# Substitutions in a nanobody against a C-type lectin domain

The target was a C-type lectin domain-containing protein from Percomorphaceae.

Target sequence: DFSFHCFTVKRTGLTWNEAQHNCRHLEHGSHLADLKTLEDQVFVSSHLLNHNNLLLLWTGLNDQKEEGQPRWSDGSSYNLTNTLMTLLPANQTDCFALQRNVTGPGYFLTPFFCSIPLPFICQYQSK

Starting nanobody, numbered sequentially along the chain: EVQLQASGGGLVQAGGSLRLSCAASGRTLLDYEVAWFRQAPGKEREFVTAIIVIFNVPSYTDSVKGRFTISRDNAKNTVYLEMNSLKPEDTAVYYCATAEWRPGEISEDEDDYDYWGQGTQVTVSS

The two are predicted to dock like this:
């Protein structure tokens, strides 16, 4: 595990729901990371690239409450123009992970089944 | 428990192509990370590529990026290594190996892999 800024990466493989629970126990107001802007995604990705073997991480983005309507951990709506994403969500792939780009640097958001255990990234609230 | 059979090696001229197969029995590869390692004569075994099978997410060592492609066929419970633009330095015995419970990441350390196939020889002539 490692931390930078307001983020902590947990390398334990947990389902999306378990990961969110784990994040919320780390500190009051903590949750799976809500990377709402390209700037946030680029910032996080730059730190993740220092760990070459870290290919997939859960984020706060999911559409478990309303299929096809992805929302961040805080309930705010997803905006495609503000994020890097490879695929639109399909039926049953309700949770989103950062996936390492195979052909170059960076990570992008990719939908997966929420029940699959993955490493994850937690976000602390700012002081 | 999973049993692995690597095949598809052979002799090829530099610039040529080969396709290796790693077929599994006993358990589905969907629960596993599958990696290819290679060992040239007199050298230590080195990591080449891996795939997180359930997600179809690959990773490659720098020396093979753009030339090798790892892929899966879930129906055949098989992982493939498609090797293009082969060079004499790619000559080695190639091994496939699996590890459980590393979802979302791979290891380049051979000691982290639990099950190993028999090697298949790849020879690239100049």
């Amino acid at each position: 595990d490692f931390s930078f800024h307001c983020f902590t990466v947990k390398r334990t493989g947990l389902t999306w729901n378990e990961a969110q629970h784990n994040c919320r126990h780390l500190e009051h107001g903590s949750h799976l990371a809500d990377l709402k802007t390209l700037e946030d995604q680029v910032f996080v990705s730059s730190h993740l690239l220092n760990h070459n073997n870290l290919l997939l991480l859960w984020t706060g983005l999911n559409d478990q409450k309303e299929e096809g309507q992805p929302r961040w951990s805080d309930g705010s709506s997803y905006n495609l123009t503000n994020t890097l994403m490879t695929l639109l969500p399909a039926n049953q792939t309700d949770c989103f992970a950062l996936q390492r780009n195979v052909t170059g640097p960076g990570y992008f958001l990719t939908p997966f089944f929420c029940s699959i255990p993955l490493p994850f990234i937690c976000q602390y609230q700012s002081k | 428990e999973v049993q692995l059979q690597a095949s598809g090696g052979g002799l090829v001229q530099a610039g040529g192509s080969l396709r290796l197969s790693c077929a599994a029995s006993g358990r589905t590869l969907l629960d596993y990370e599958v990696a290819w390692f290679r060992q040239a004569p007199g050298k230590e075994r080195e990591f080449v590529t891996a795939i997180i099978v359930i997600f179809n997410v690959p990773s490659y060592t720098d020396s093979v990026k753009g030339r090798f492609t790892i892929s899966r066929d879930n129906a055949k419970n098989t992982v493939y290594l498609e090797m293009n633009s082969l060079k004499p330095e790619d000559t080695a015995v190639y091994y496939c190996a699996t590890a459980e419970w590393r979802p979302g990441e791979i290891s380049e350390d051979e000691d982290d892999y639990d099950y190993w196939g028999q090697g298949t020889q790849v020879t690239v002539s100049s």

Every structure and every effect on binding described here was computed, not measured.

1. P103S, in the nanobody's CDR3, was predicted to weaken binding relative to the starting design, which served as the first reference. Serine replaced a rigid ring with a small polar side chain, probably loosening the loop. Neither design could be placed reliably on the target, so no contact explained the difference.

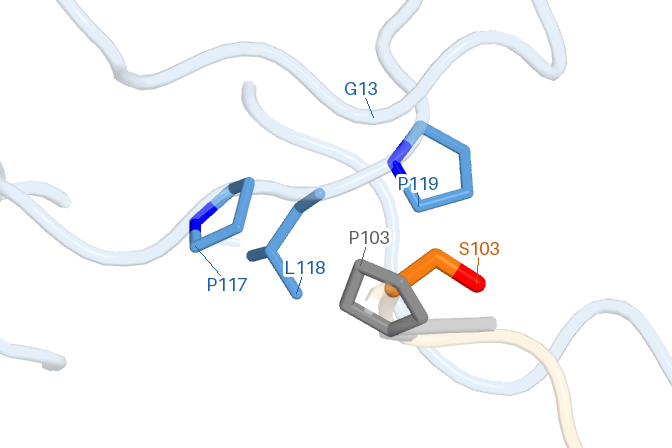
P103S near target Gly13, Pro117, Leu118 and Pro119, with the old side chain gray, the new one orange and target residues blue. These views use one predicted model apiece and draw its polar contacts as dashes; a bond that most other predictions lack is treated as absent in the text.

2. G104A also gave weaker predicted binding. Alanine added a methyl group to CDR3 and narrowed the backbone conformations open to it. The loop may have needed glycine's freedom, but without a dependable model of either complex this remained a guess.

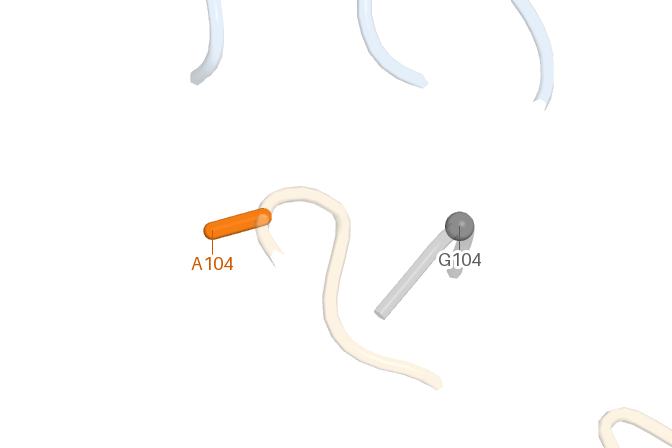
G104A, with the old binder laid onto the new pose and no target residue near enough to draw.

3. E105G was expected to make a weaker binder. It removed a negative charge from CDR3 and made the backbone more flexible. The binding geometry stayed uncertain, and the two effects could not be separated.

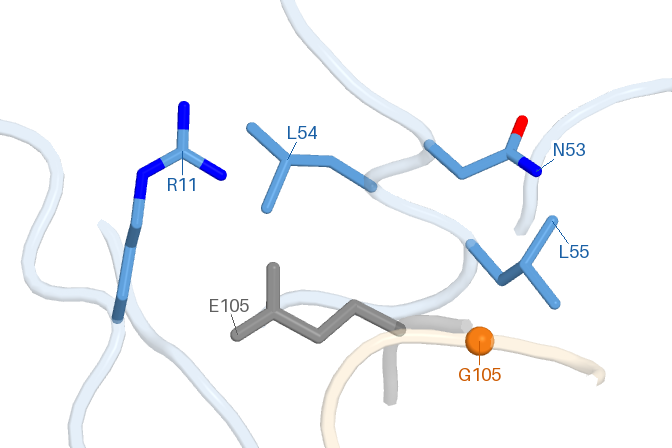
E105G with target Arg11, Asn53, Leu54 and Leu55.

4. P58I, in CDR2, was predicted to weaken binding. Isoleucine offered more hydrophobic surface but gave up proline's restraint on the backbone. No convincing placement on the target emerged, and proline was kept.

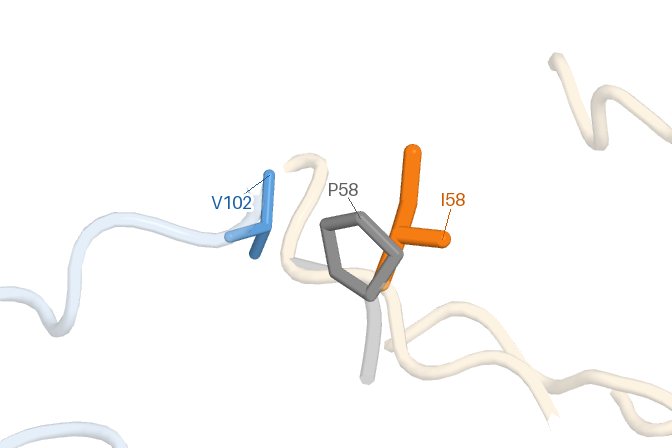
P58I beside target Val102.

5. With I52V+I54L+G104F, predicted binding was weaker. One CDR2 isoleucine was shortened and another reshaped, while the CDR3 glycine gave way to a bulky aromatic residue. The complex remained poorly defined, and no single substitution could be blamed.

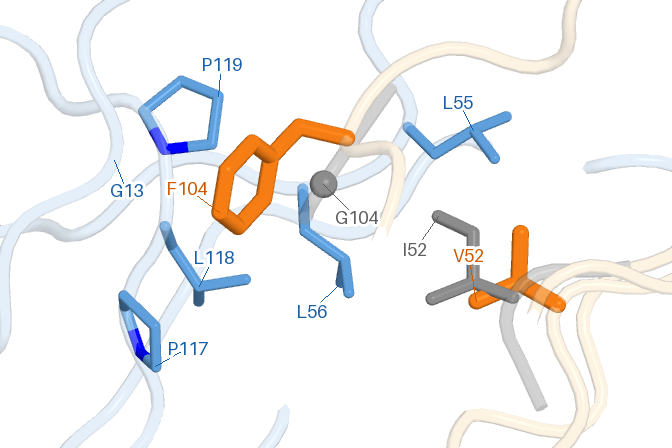
G104F and I52V with target Gly13, Leu55, Leu56 and Pro117 to Pro119.

6. S59H+P103T+G104F was likewise expected to give a weaker binder. It enlarged a small CDR2 residue and replaced the proline and glycine of CDR3, a pair that often supports a tight turn. The loop's shape may have suffered, though there were no trustworthy contacts against which to check that idea.

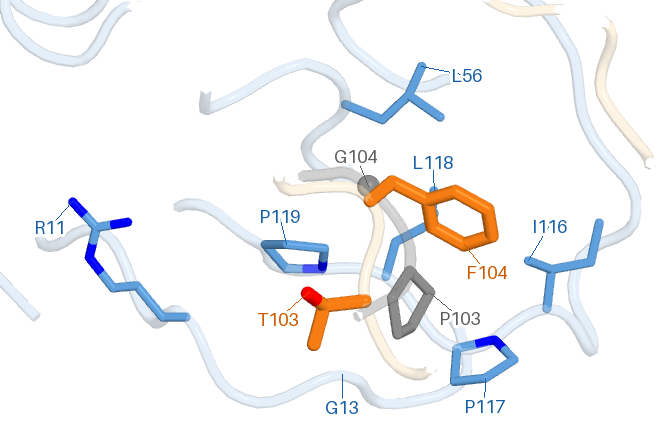
G104F and P103T with target Arg11, Gly13, Leu56 and Ile116 to Pro119.

7. F55H+S59T+I106V was predicted to weaken binding. In CDR2, a phenyl ring became a more polar imidazole and a serine gained a methyl group; in CDR3, an isoleucine lost one. How the nanobody met the target was still unclear, leaving the result unexplained.

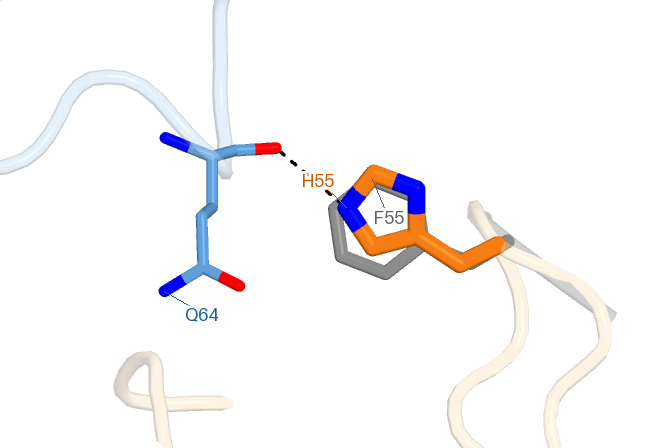
F55H near target Gln64, with the old binder laid onto the new pose.

8. P103N gave weaker predicted binding. Like serine in step 1, asparagine put a polar, less constrained residue into CDR3. Together the two results suggested that proline's rigidity or its nonpolar ring was useful, although neither variant yielded a credible interface.

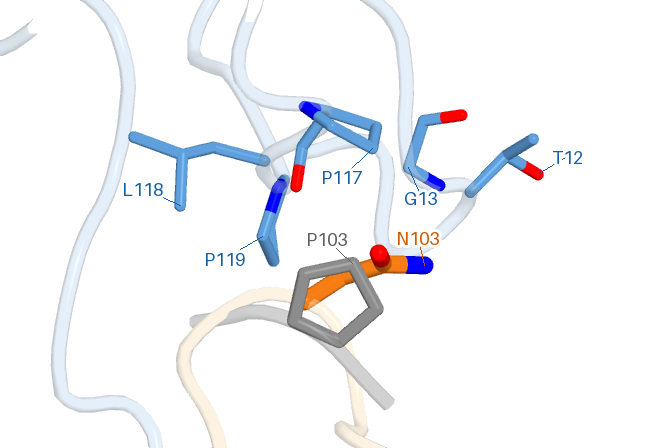
P103N with target Thr12, Gly13 and Pro117 to Pro119.

9. N56E+V57A+E108L was expected to produce a weaker binder. CDR2 gained a negative charge and lost hydrophobic bulk, while CDR3 traded an acid for leucine. No reliable contacts distinguished these effects, and the starting design remained the reference.

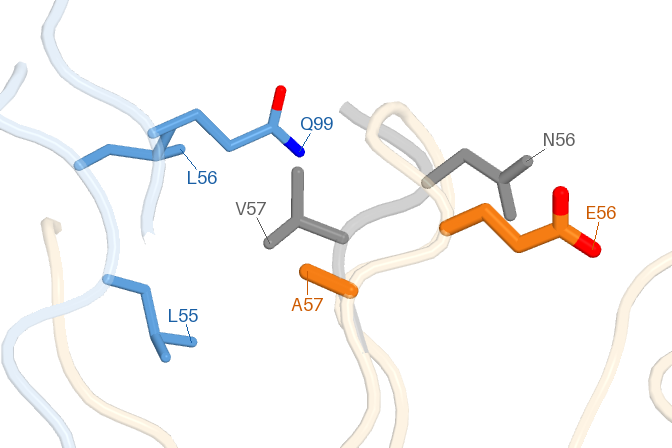
V57A and N56E with target Leu55, Leu56 and Gln99.

10. I52L was predicted to strengthen binding, and the variant became the reference. The nanobody now took up a defined position, with Leu52 of CDR2 resting against target Leu55. Leucine and isoleucine are equal in size and similarly hydrophobic, but leucine branches one carbon farther from the backbone. The gain therefore probably came from shape, either through a closer fit to the target's leucine or through a more suitable CDR2 conformation.

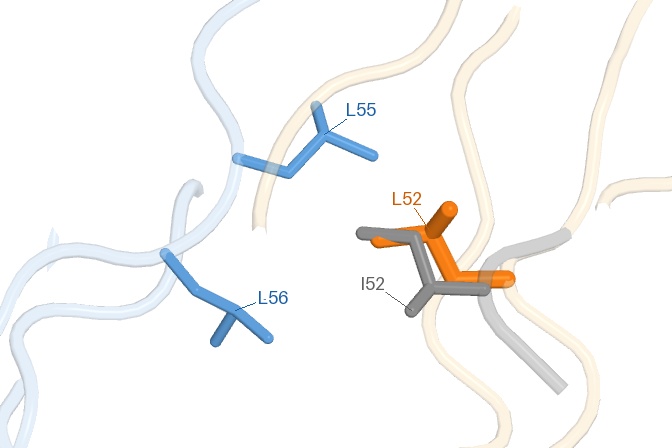
I52L with target Leu55 and Leu56.

11. S59T, made on the Leu52 design, weakened predicted binding and was discarded. In the reference, Ser59 of CDR2 lay against target Leu55, the same residue that binder Leu52 touched. With threonine, the placement of the nanobody became uncertain again. There may have been too little room beside that leucine for an extra methyl group.

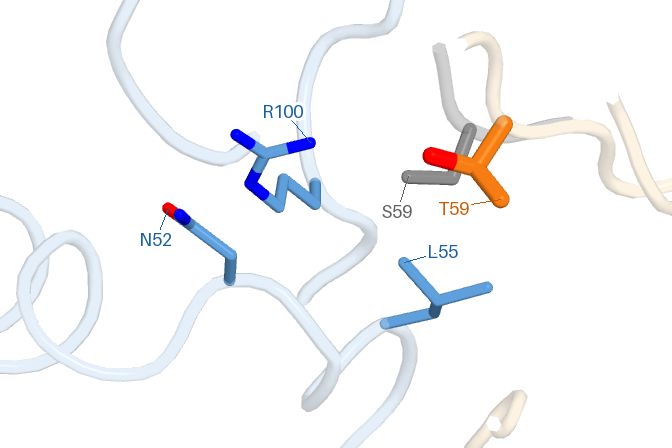
S59T with target Asn52, Leu55 and Arg100.

12. P103I was expected to make a far weaker binder. Pro103 of CDR3 had fitted against target Gly13 and Leu118, whereas the isoleucine variant had no well-defined binding mode. Hydrophobic character alone was apparently insufficient. Since serine and asparagine had also fared worse, proline's compact ring and fixed backbone seemed the likeliest reasons for its advantage.

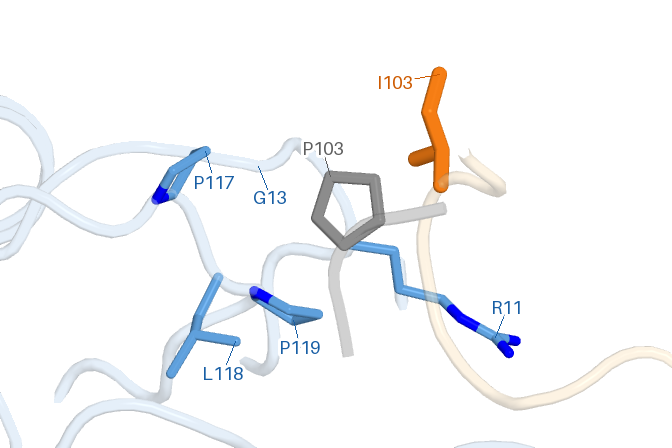
P103I laid onto the earlier design's pose, with target Arg11, Gly13 and Pro117 to Pro119.

13. With F55I+E108L+D112E, predicted binding was stronger, and all three substitutions entered the reference. In CDR2, Phe55 had touched target Leu56, Phe112, Ile116 and Leu118. The smaller Ile55 kept only the contact with Ile116, while nearby binder Val57 gained one with target Phe112. In CDR3, Glu108 had only grazed target Asn52, but Leu108 settled against target Asn53. Binder residue 112 made no consistent contact as either aspartate or glutamate. Removing the phenyl ring may have let Val57 approach, and leucine may have been easier to bury than a charged glutamate, but no substitution could be credited alone. Indeed, E108L had been part of the unfavorable combination in step 9.

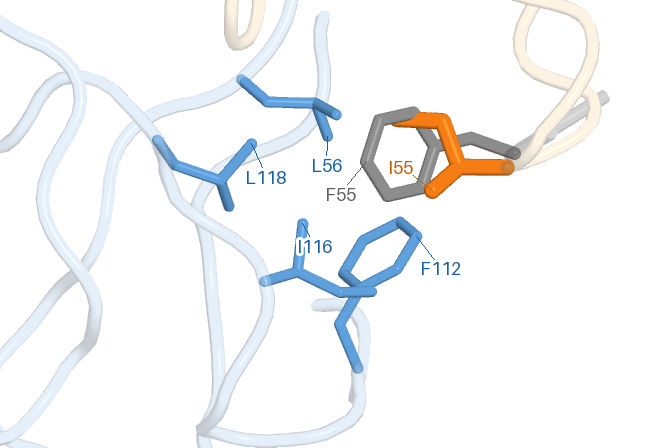
F55I with target Leu56, Phe112, Ile116 and Leu118.

14. I54L left predicted binding essentially unchanged, so the reference kept Ile54. Neither side chain at this CDR2 position engaged the target in a lasting way. The same exchange had mattered at binder position 52, presumably because leucine there had a target surface to fit against.

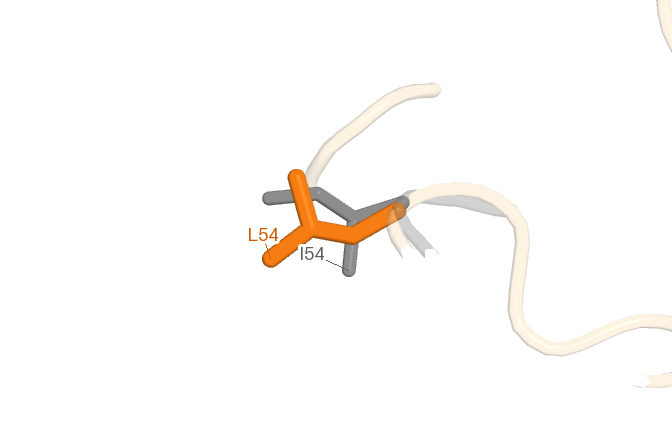
I54L, with no target residue close enough to be shown.

15. W101Y was predicted to strengthen binding and was carried forward. Trp101 of CDR3 had leaned on target Pro117, which the smaller Tyr101 only brushed, and binder Ile55 lost its contact with target Ile116. The gains appeared elsewhere: framework Lys65 met target Val102 and formed a hydrogen bond to the backbone of target Gly104, although it also came near the positive charge of target Arg100. The local contacts did not explain the improvement. The smaller ring may have allowed the nanobody to shift and bring its framework against this target loop.

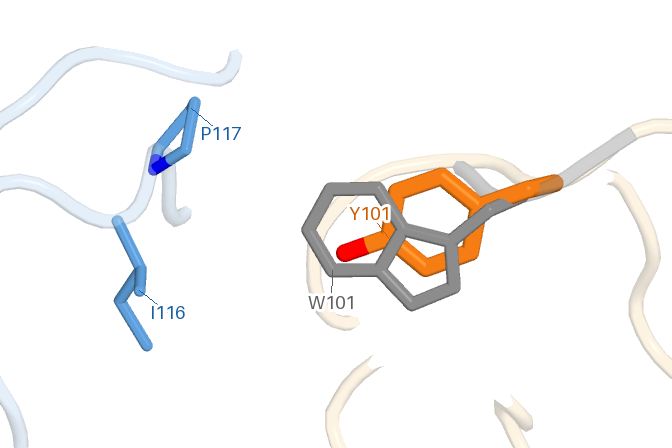
W101Y with target Ile116 and Pro117.

16. V57R made predicted binding far weaker and was not retained. Val57 of CDR2 had nestled against target Leu56 and Phe112, whereas Arg57 formed a hydrogen bond to target Gln99 instead. Binder Lys65 moved away from target Arg100 but lost its bond to the backbone of target Gly104, and binder Leu108 lost a contact with target Asn52. A long, charged side chain probably suited this hydrophobic patch poorly and disturbed the wider interface, a cost that the new hydrogen bond did not appear to repay.

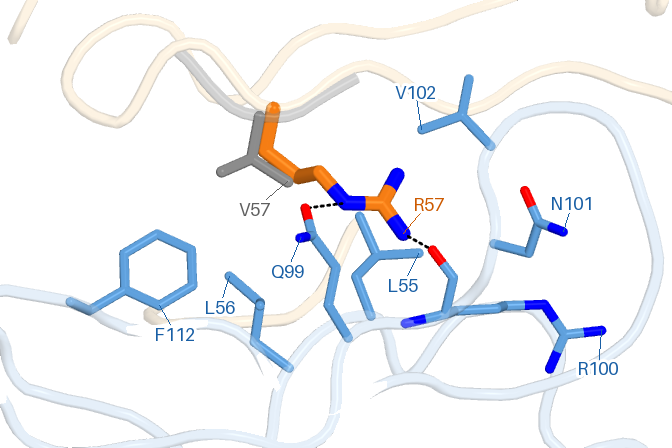
V57R with target Leu55, Leu56, Gln99 to Val102 and Phe112.

17. L52N was expected to give a much weaker binder, and the reference stood. Leu52 of CDR2 had pressed against target Leu55; with asparagine, the nanobody could no longer be positioned reliably. Asparagine branches at the same carbon as leucine but ends in a polar amide. Taken with step 10, this suggested that the position needed both leucine's shape and its nonpolar surface.

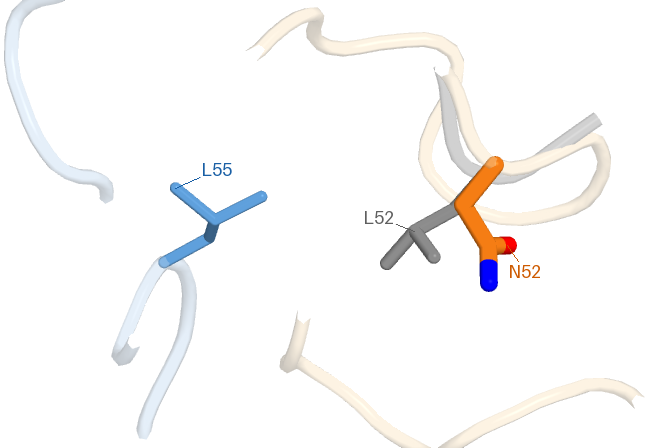
L52N beside target Leu55.

The best design was the one from step 15, carrying I52L+F55I+W101Y+E108L+D112E. It was predicted to bind far more strongly than the starting nanobody, and its interface was modelled with moderate confidence.

Final sequence: EVQLQASGGGLVQAGGSLRLSCAASGRTLLDYEVAWFRQAPGKEREFVTAILVIINVPSYTDSVKGRFTISRDNAKNTVYLEMNSLKPEDTAVYYCATAEYRPGEISLDEDEYDYWGQGTQVTVSS

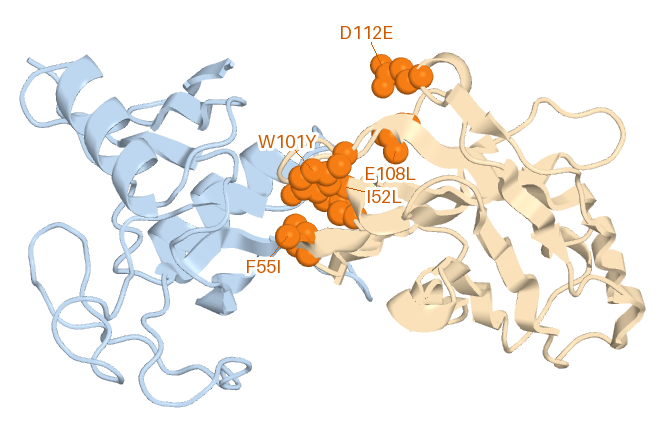
The whole final complex, with the target pale blue, the binder pale orange and side chains that differ from the start as orange spheres.

The predictions favored a binder that fitted closely around target Leu55 and Leu56. In CDR2, this meant leucine at position 52 and a small serine at 59 against target Leu55, with a compact, nonpolar valine at 57 against target Leu56 and Phe112. Binder Pro58, Tyr60 and Lys65 extended the interface to target Val102, and Lys65 also hydrogen-bonded to the backbone of target Asn101 and Gly104.

In CDR3, the predictions favored proline at 103, against target Gly13 and Pro117, and tyrosine over tryptophan at 101. Binder Gly104 made main-chain hydrogen bonds with target Leu55 and Leu56, and binder Ile106 did so with target Asn53 while also touching Leu55. Binder Glu105 lay against target Leu54, formed a salt bridge with target Arg11 and hydrogen-bonded to target Asn53. These contacts argued for keeping glycine at 104, an acid at 105 and a hydrophobic residue at 106, although those positions were varied only before a defined complex emerged. Binder Leu108 rested on target Asn52 and Asn53, but its contribution was never isolated.

The predictions most clearly disfavored a polar amide at binder position 52, a long charged side chain at 57 and the replacement of Pro103, and even threonine at 59 was unfavorable. Large aromatic residues were not automatically an advantage: the best design had smaller side chains at 55 and 101, which gave up local contacts while new ones formed elsewhere.